Nanobody design against a SnoaL-like protein

The starting design is a nanobody that lays its CDR3 loop across an aromatic-rich surface of a SnoaL-like protein from Bacteroidota, while CDR2 and nearby framework residues meet the target's C-terminal loop. All structures and binding effects here are model predictions, and experiments might show otherwise. Residues are numbered sequentially along each chain, without an antibody numbering scheme.

Target: MSSVEKMIDQYILAWNQTGLESYSLEFEKCWGSNALYSDQYSEHTGVQGIADFADQSLKFAPDRKFSVLEIPECHHTYGRYAWKVETGGKTNVGYDYFEFNAEFKITKLISFFTLPDDYPIEKLG

Starting nanobody: QVQLVESGGGSVQAGGSLRLSCAASGRTSSLVVAAWFRQAPGKERENVAVIILNVGKAYYAESVKGRFTISRDNAKNTVYLQMNSLKPEDTAVYYCAARSVFFMFKIKAEHFQYWGQGTQVTVSS

Predicted starting complex, target first:
């Protein structure tokens, strides 16, 4: 298992924690002190930022479970991979672009998980 | 803390139009999602429209698609619901809702932090 693969596995393991202390502890193992998390809805900076986001978002999906769907592809200090989340009996897929440093800490991660146009509200969770 | 105030409700004949407004005050910069819900007598509250405030992307219930339009004016911290081609079945109390965290597709009523008082819409045949 490559160092990038281990880094992304740790990132997903961190998302599967519960509680702010556990989020902070596990994100710190893979997340740079000033790293940017960004998706089309919000942005969060540093370990505190992403841990707070994970903790607050858990309240809306307490049964959520994240999984990596593929071995990350990377070159130089850039990478991408796909993930899924299972919650409320539904599965959704997302795609992350990430950058990392020589210590294999994520420094930027941009997540993509939008719905198509015309998607009916009734199918949303 | 955020406060939401609806206006624009009233009575109209079938086929008519109404425009609801939802003015937000307080710490509005933290808001990410706004929505309109409605509740007819003896029925559960249902989501009719959702808007992602940062990007303006909107989603609709099938029962109102093509007739209702949700929009926002970020400068006024206001969200609108334009309701056209109204039917007696649209008779309900309409509620504005908002929240500061968006996680995946969790947009049921239980997932919203802030609520307005509701405004009555009555459509007569």
């Amino acid at each position: 298992m490559s160092s990038v693969e281990k880094m992304i596995d740790q990132y997903i393991l961190a998302w599967n924690q519960t509680g702010l202390e556990s989020y902070s502890l596990e994100f710190e193992k893979c997340w740079g002190s000033n790293a940017l998390y960004s998706d089309q809805y919000s942005e969060h900076t540093g370990v505190q930022g992403i841990a707070d986001f994970a903790d607050q978002s858990l309240k809306f999906a307490p049964d959520r479970k994240f999984s990596v769907l593929e071995i990350p592809e990377c070159h130089h200090t850039y990478g991408r991979y796909a993930w899924k989340v299972e919650t409320g009996g539904k599965t959704n897929v997302g795609y992350d672009y990430f950058e990392f440093n020589a210590e294999f800490k994520i420094t930027k991660l941009i997540s993509f998980f939008t719905l198509p146009d015309d998607y009916p509200i009734e199918k949303l969770g | 803390q955020v406060q939401l105030v609806e206006s624009g409700g009233g009575s109209v004949q079938a086929g008519g139009s109404l425009r609801l407004s939802c003015a937000a005050s307080g710490r509005t910069s933290s808001l990410v999602v706004a929505a309109w819900f409605r509740q007819a007598p003896g029925k559960e509250r249902e989501n009719v429209a959702v808007i992602i405030l940062n990007v303006g992307k909107a989603y609709y219930a099938e029962s109102v698609k093509g007739r209702f339009t949700i929009s926002r004016d970020n400068a006024k911290n206001t969200v609108y619901l334009q309701m056209n081609s109204l039917k007696p079945e649209d008779t309900a109390v309409y509620y504005c809702a908002a929240r500061s965290v968006f996680f995946m597709f969790k947009i049921k009523a239980e997932h919203f932090q802030y609520w307005g008082q509701g405004t009555q819409v009555t459509v007569s045949s």

Variant 1. Changing the binder's CDR3 phenylalanine 105 to aspartate and lysine 108 to serine is predicted to be damaging. Phe105 lay against the target's Asn92, Leu115 and Leu124, and both original residues touched its Gly125. No reliable pose emerges, though a charge beside those leucines is plausibly unfavorable.

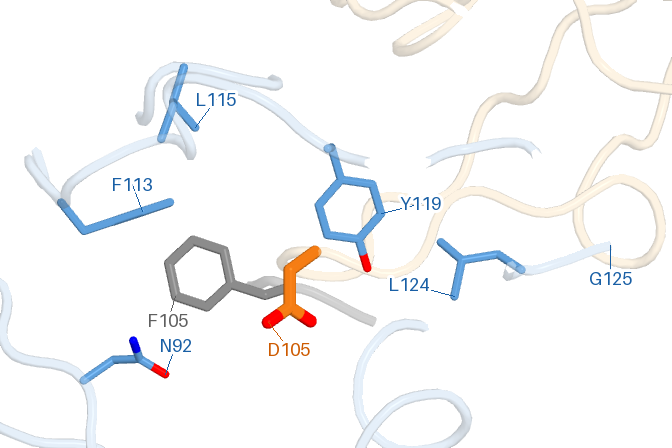
Phenylalanine 105 to aspartate near Asn92, Leu115 and Leu124, with the old side chain gray, the new one orange and target residues blue. Throughout, dashed lines are the polar contacts of just the one model drawn; the text counts only contacts that most of the models share.

Variant 2. Predicted affinity is lower with tyrosine 59 to leucine in CDR2 and phenylalanine 103 to methionine in CDR3. The first ring met the target's Leu115 and Tyr119, the second its Ser57, Ala61, Arg64 and Phe66. The pose becomes uncertain, leaving neither swap clearly responsible.

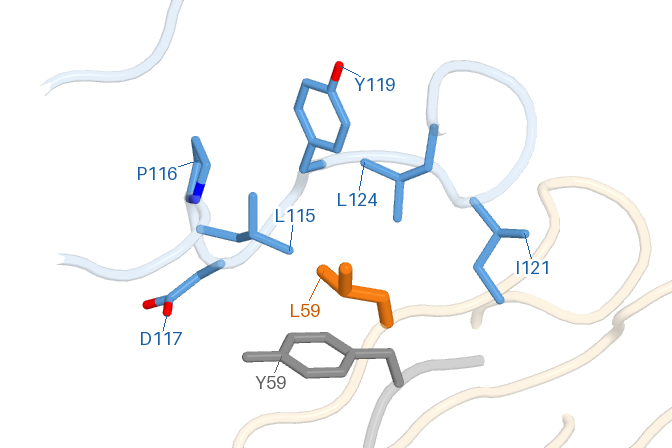
Tyrosine 59 to leucine near the target's Leu115 and Tyr119.

Variant 3. Valine 55 to isoleucine in CDR2, with arginine 99 to leucine in CDR3, is expected to help greatly. Ile55 brushes the target's Tyr41 as well as Gln40, while Leu99 only grazes its Phe60, where arginine had packed. The pose shifts, costing a salt bridge to the target's Asp117 but bringing the binder's Phe103 against Trp15, Phe53 and Phe113. That aromatic packing may explain the gain. Both swaps are carried forward.

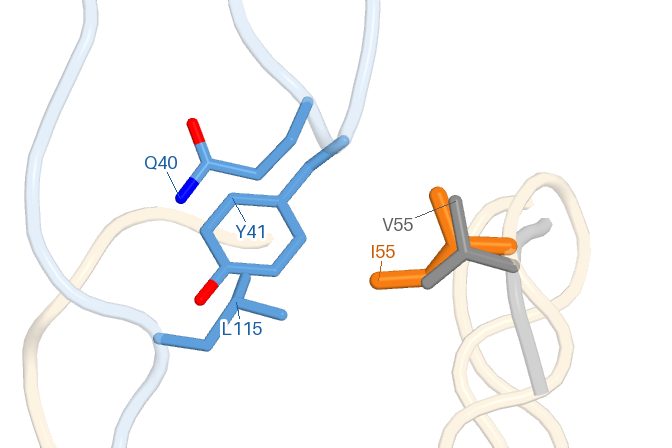
Valine 55 to isoleucine near the target's Gln40 and Tyr41.

Variant 4. Together, tyrosine 59 to valine and CDR3 isoleucine 107 to methionine are predicted to be very damaging. Tyr59 covered the target's Asp117, Tyr119 and Pro120. Ile107 touched its Phe60 and Ile121 and made backbone hydrogen bonds with Pro120 and Glu122. No dependable pose remains, perhaps because both swaps disturb the same target loop.

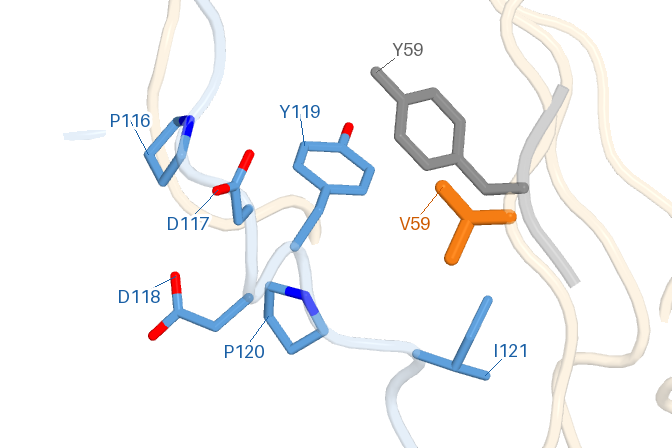
Tyrosine 59 to valine near the target's Asp117, Tyr119 and Pro120.

Variant 5. Returning isoleucine 55 to valine while changing CDR3 valine 101 to threonine is predicted to be tolerated, with essentially no change. Val55 loses a glancing contact with the target's Tyr41. Threonine, shaped like valine, keeps the packing on the target's Phe53, Gln56, Ser57 and Phe60 and adds a hydrogen bond to Gln56. Neither swap is kept.

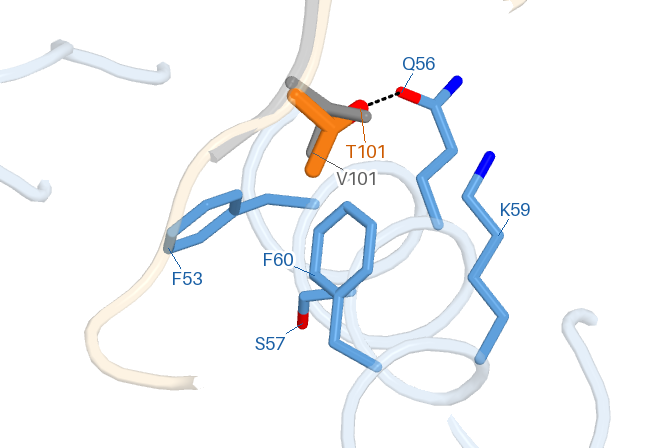
Valine 101 to threonine near the target's Phe53, Gln56 and Phe60.

Variant 6. Phenylalanine 103 to isoleucine and phenylalanine 112 to tyrosine, both in CDR3, are expected to hurt badly. Ile103 touches only the target's Ser57 and Phe60, apparently too short to reach the aromatic cluster. Tyr112 loses steady contact with the target's Ile121.

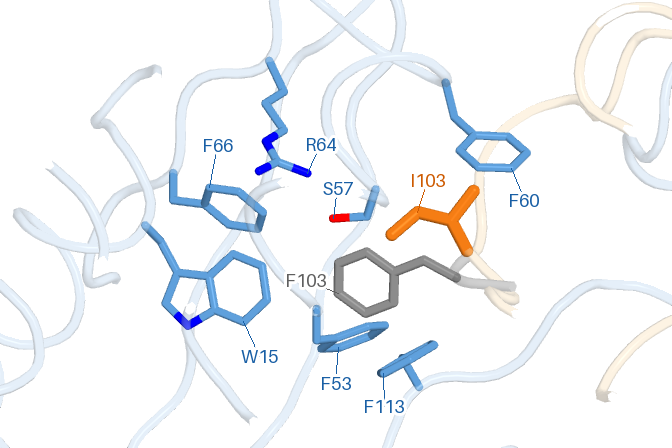
Phenylalanine 103 to isoleucine near the target's Trp15, Phe53 and Phe113.

Variant 7. Predicted affinity is much lower with CDR2 asparagine 54 to serine and phenylalanine 103 to proline. Ser54 preserves the hydrogen bond to the target's Gln40 backbone and adds one to Tyr41. Pro103 meets only the target's Phe60, making the vacated cluster the likelier cause.

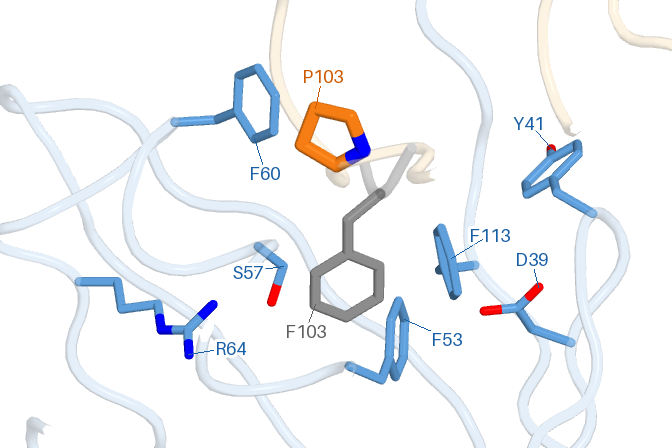
Phenylalanine 103 to proline near the target's Phe53, Phe60 and Phe113.

Variant 8. Swapping CDR2 isoleucine 52 to valine and tyrosine 59 to asparagine is predicted to be damaging. Val52 still rests on the target's Tyr41. Asn59 trades its Asp117, Tyr119 and Pro120 for Ile121 alone, suggesting that a small amide cannot cover this loop as a ring does.

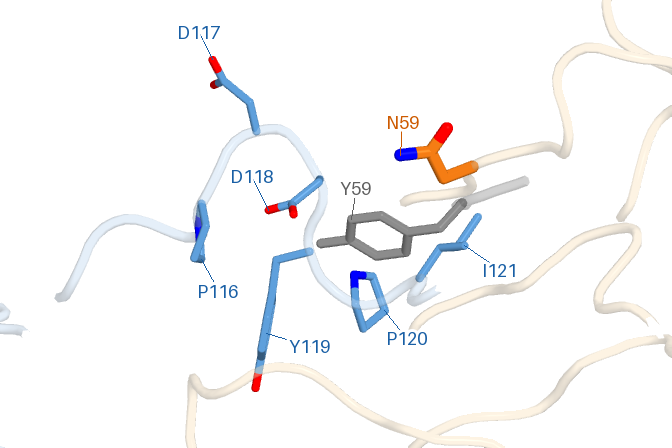
Tyrosine 59 to asparagine near the target's Tyr119, Pro120 and Ile121.

Variant 9. Valine 32 to glutamate in CDR1, with lysine 106 to leucine in CDR3, is expected to hurt. Glu32 exchanges packing on the target's Tyr41 for a hydrogen bond to Ser42. Neutral Leu106 cannot keep lysine's salt bridge to the target's Asp118 and only skims Lys90 and Tyr119. The pose also shifts, drawing the binder's Phe103 off Phe113.

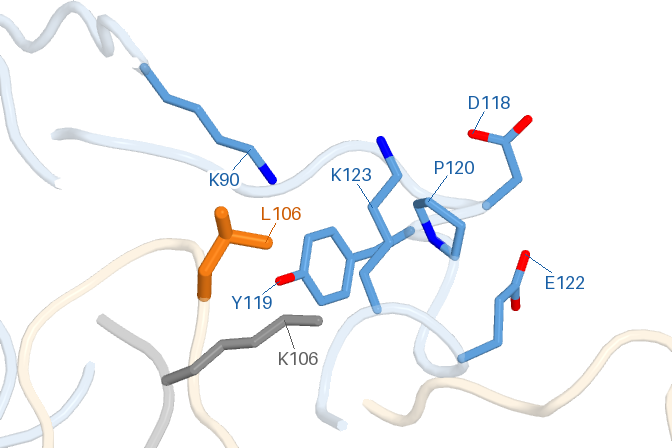
Lysine 106 to leucine near the target's Asp118, Pro120 and Glu122.

Variant 10. Predicted affinity is much higher with phenylalanine 102 to tyrosine and phenylalanine 103 to tyrosine in CDR3. Tyr102 stays on the target's Tyr41 and exchanges Pro120 for Phe60, while Tyr103 retains phenylalanine's contacts in the cluster. Neither hydroxyl shows a hydrogen bond to the target, so the contacts do not explain so large a gain. Both swaps join the best design so far.

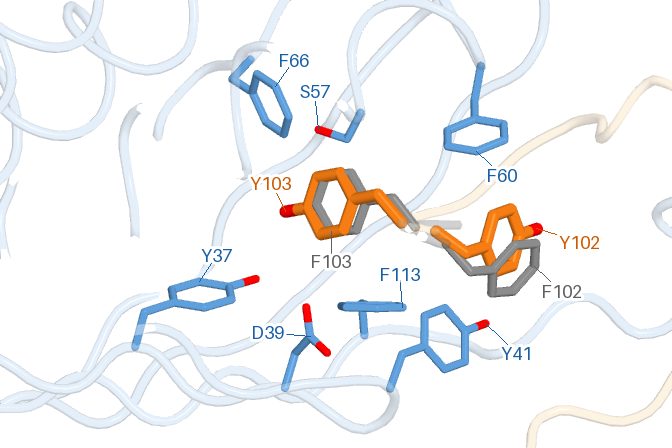
Phenylalanines 102 and 103 to tyrosine near the target's Tyr41, Phe60 and Phe113.

Variant 11. Reverting tyrosine 103 to phenylalanine alongside isoleucine 107 to leucine is predicted to be strongly damaging. Phe103 loses the target's Trp15 and Ser57. Leu107 keeps its Phe60 but loses Ile121 and the backbone bonds with Pro120 and Glu122, possibly because the side chain branches at a different carbon.

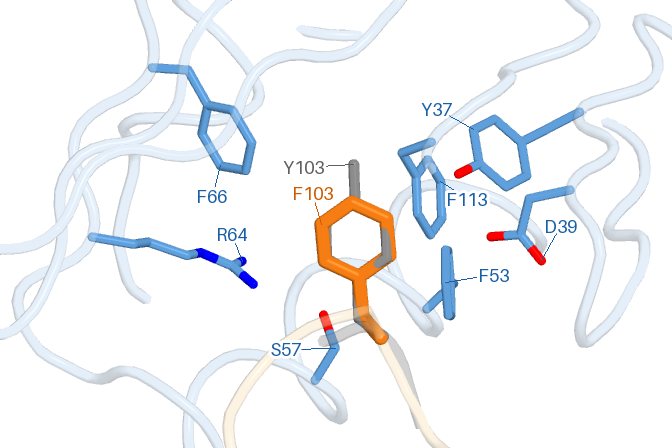
Tyrosine 103 to phenylalanine near the target's Phe53, Ser57 and Phe113.

Variant 12. With valine 32 to isoleucine and lysine 108 to tyrosine, predicted affinity is far lower. Ile32 keeps the target's Tyr41 and adds Ser42, but Tyr108 finds no lasting partner where lysine lay against Glu122. A positive side chain may suit that acidic neighbor better.

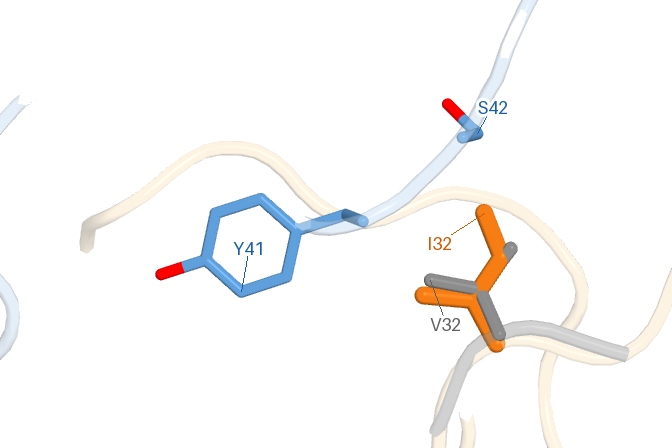
Valine 32 to isoleucine near the target's Tyr41 and Ser42.

Variant 13. Valine 101 to methionine and tyrosine 103 to leucine are expected to hurt considerably. The longer Met101 reaches the target's His44 but leaves Ser57 and Phe60. Leu103 holds its Trp15, Phe53 and Phe113 while losing Ser57 and Phe66, suggesting that hydrophobicity without the right shape is insufficient.

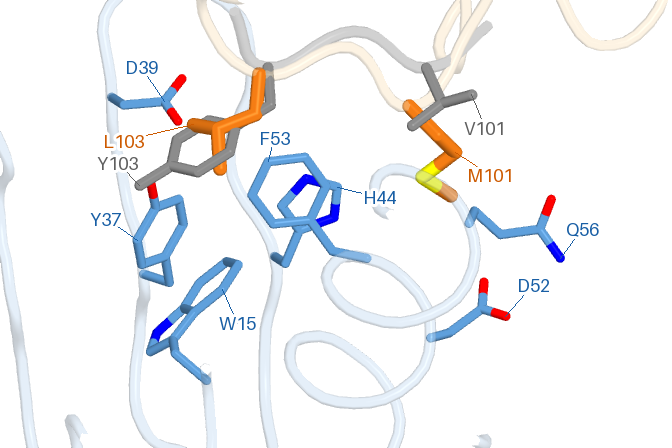
Tyrosine 103 to leucine and valine 101 to methionine near the target's Trp15, His44 and Phe53.

Variant 14. The pairing of tyrosine 102 to serine and tyrosine 103 to glutamate is predicted to be highly damaging. Ser102 keeps the target's Tyr41 and exchanges Phe60 for Phe53. Glu103 leaves the cluster and makes only a backbone hydrogen bond to the target's Tyr41, probably because burying a carboxylate among rings is costly.

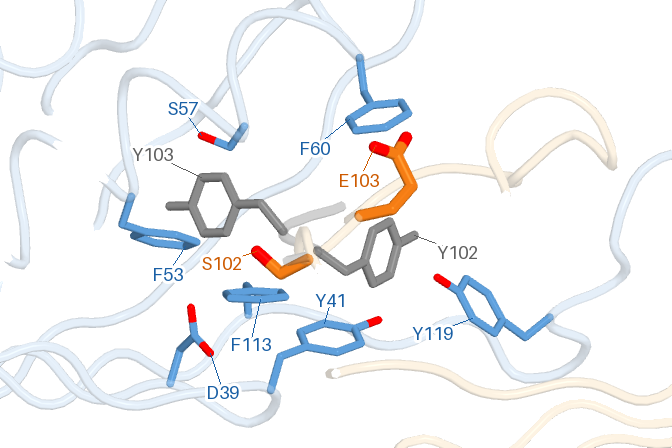
Tyrosine 103 to glutamate and tyrosine 102 to serine near the target's Tyr41, Phe53 and Phe60.

Variant 15. Tyrosine 59 to phenylalanine with isoleucine 107 to valine gives lower predicted affinity. Val107 preserves isoleucine's contacts. Phe59 still covers the target's loop but lacks the hydroxyl that bonded to its Pro116 backbone, a plausible cause, although other contacts also rearrange.

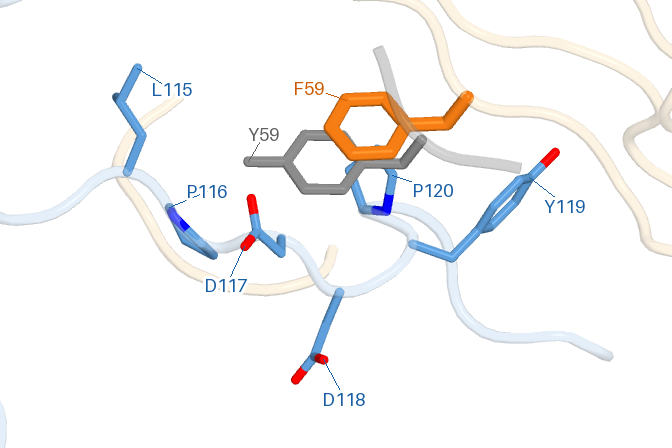
Tyrosine 59 to phenylalanine near the target's Pro116, Tyr119 and Pro120.

Variant 16. In CDR3, methionine 104 to leucine with phenylalanine 105 to glycine is predicted to be advantageous. Leu104 keeps the target's Phe113 and gains Pro116, leaving Trp83, Val85 and Asn92. Gly105 gives up the ring's packing on the target's Ala61, Val85, Thr87 and Asn92. Its flexibility may permit the new backbone hydrogen bond between the binder's Lys106 and the target's Phe60. Both swaps are retained.

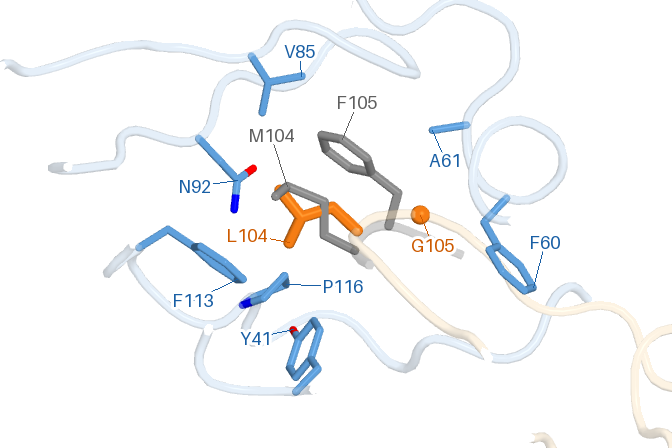
Methionine 104 to leucine and phenylalanine 105 to glycine near the target's Phe60, Phe113 and Pro116.

Variant 17. Isoleucine 107 to glutamate and CDR3 histidine 111 to phenylalanine are expected to hurt severely. The pose shifts, and Glu107 keeps only the target's Ile121, losing Phe60 and the backbone bonds. Phe111 holds the target's Phe60 but loses Lys59. A charge at 107 probably fits poorly between hydrophobic neighbors.

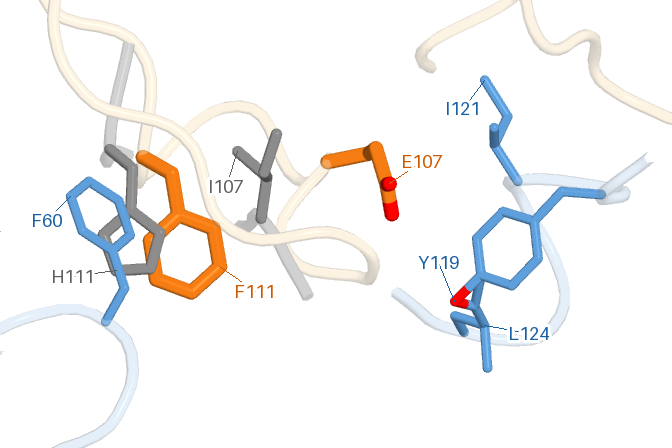
Isoleucine 107 to glutamate and histidine 111 to phenylalanine near the target's Phe60 and Ile121, with the old binder laid onto the new pose.

Variant 18. Predicted affinity is lower after tyrosine 103 to alanine and lysine 106 to glutamate. Ala103 touches only Phe53 of the target's cluster. Glu106 keeps the backbone bond with the target's Phe60, but loses the bond to Tyr119 and sits near the like-charged Glu122. Lost packing and repulsion may both contribute.

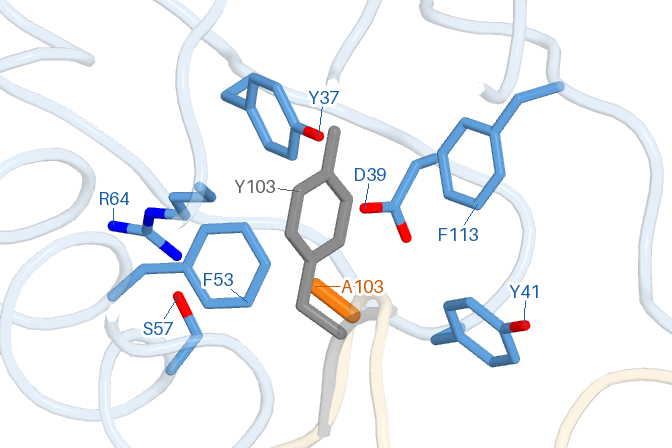
Tyrosine 103 to alanine near the target's Tyr41, Phe53 and Phe113.

The best design overall is variant 16, which carries Ile55, Leu99, Tyr102, Tyr103, Leu104 and Gly105. Its interface is modelled with confidence, and its predicted affinity is much higher than at the start.

Final nanobody: QVQLVESGGGSVQAGGSLRLSCAASGRTSSLVVAAWFRQAPGKERENVAVIILNIGKAYYAESVKGRFTISRDNAKNTVYLQMNSLKPEDTAVYYCAALSVYYLGKIKAEHFQYWGQGTQVTVSS

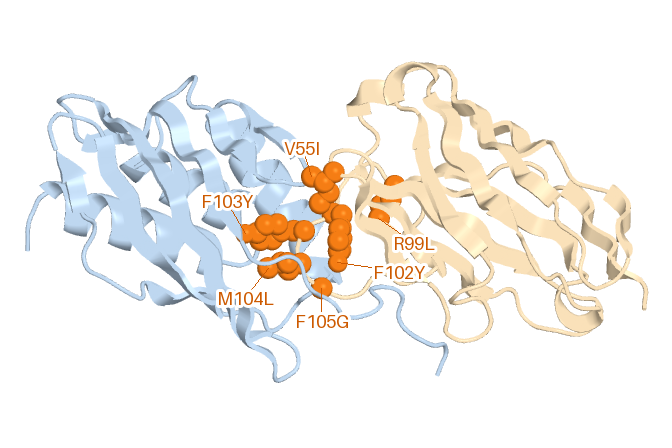
The final complex, with the target pale blue, the binder pale orange and side chains that differ from the start as orange spheres.

Because the swaps came in pairs, each position's preference is an inference. The predictions favor an aromatic ring at binder position 103, preferably tyrosine, among the target's Trp15, Phe53, Phe66 and Phe113. Around the target's Phe60 they favor binder Leu99, a compact valine or threonine at 101, and Tyr102. Leucine at 104 with glycine at 105 works despite its smaller bulk.

Along the target's C-terminal loop, the predictions favor binder Tyr59 for its ring and hydroxyl, Ile107 for its packing and backbone bonds, and lysines at 106 and 108 near the acidic residues. They argue against nonaromatic side chains at 103, replacing Tyr59 or Ile107, and acidic side chains at 103 or 105 to 107.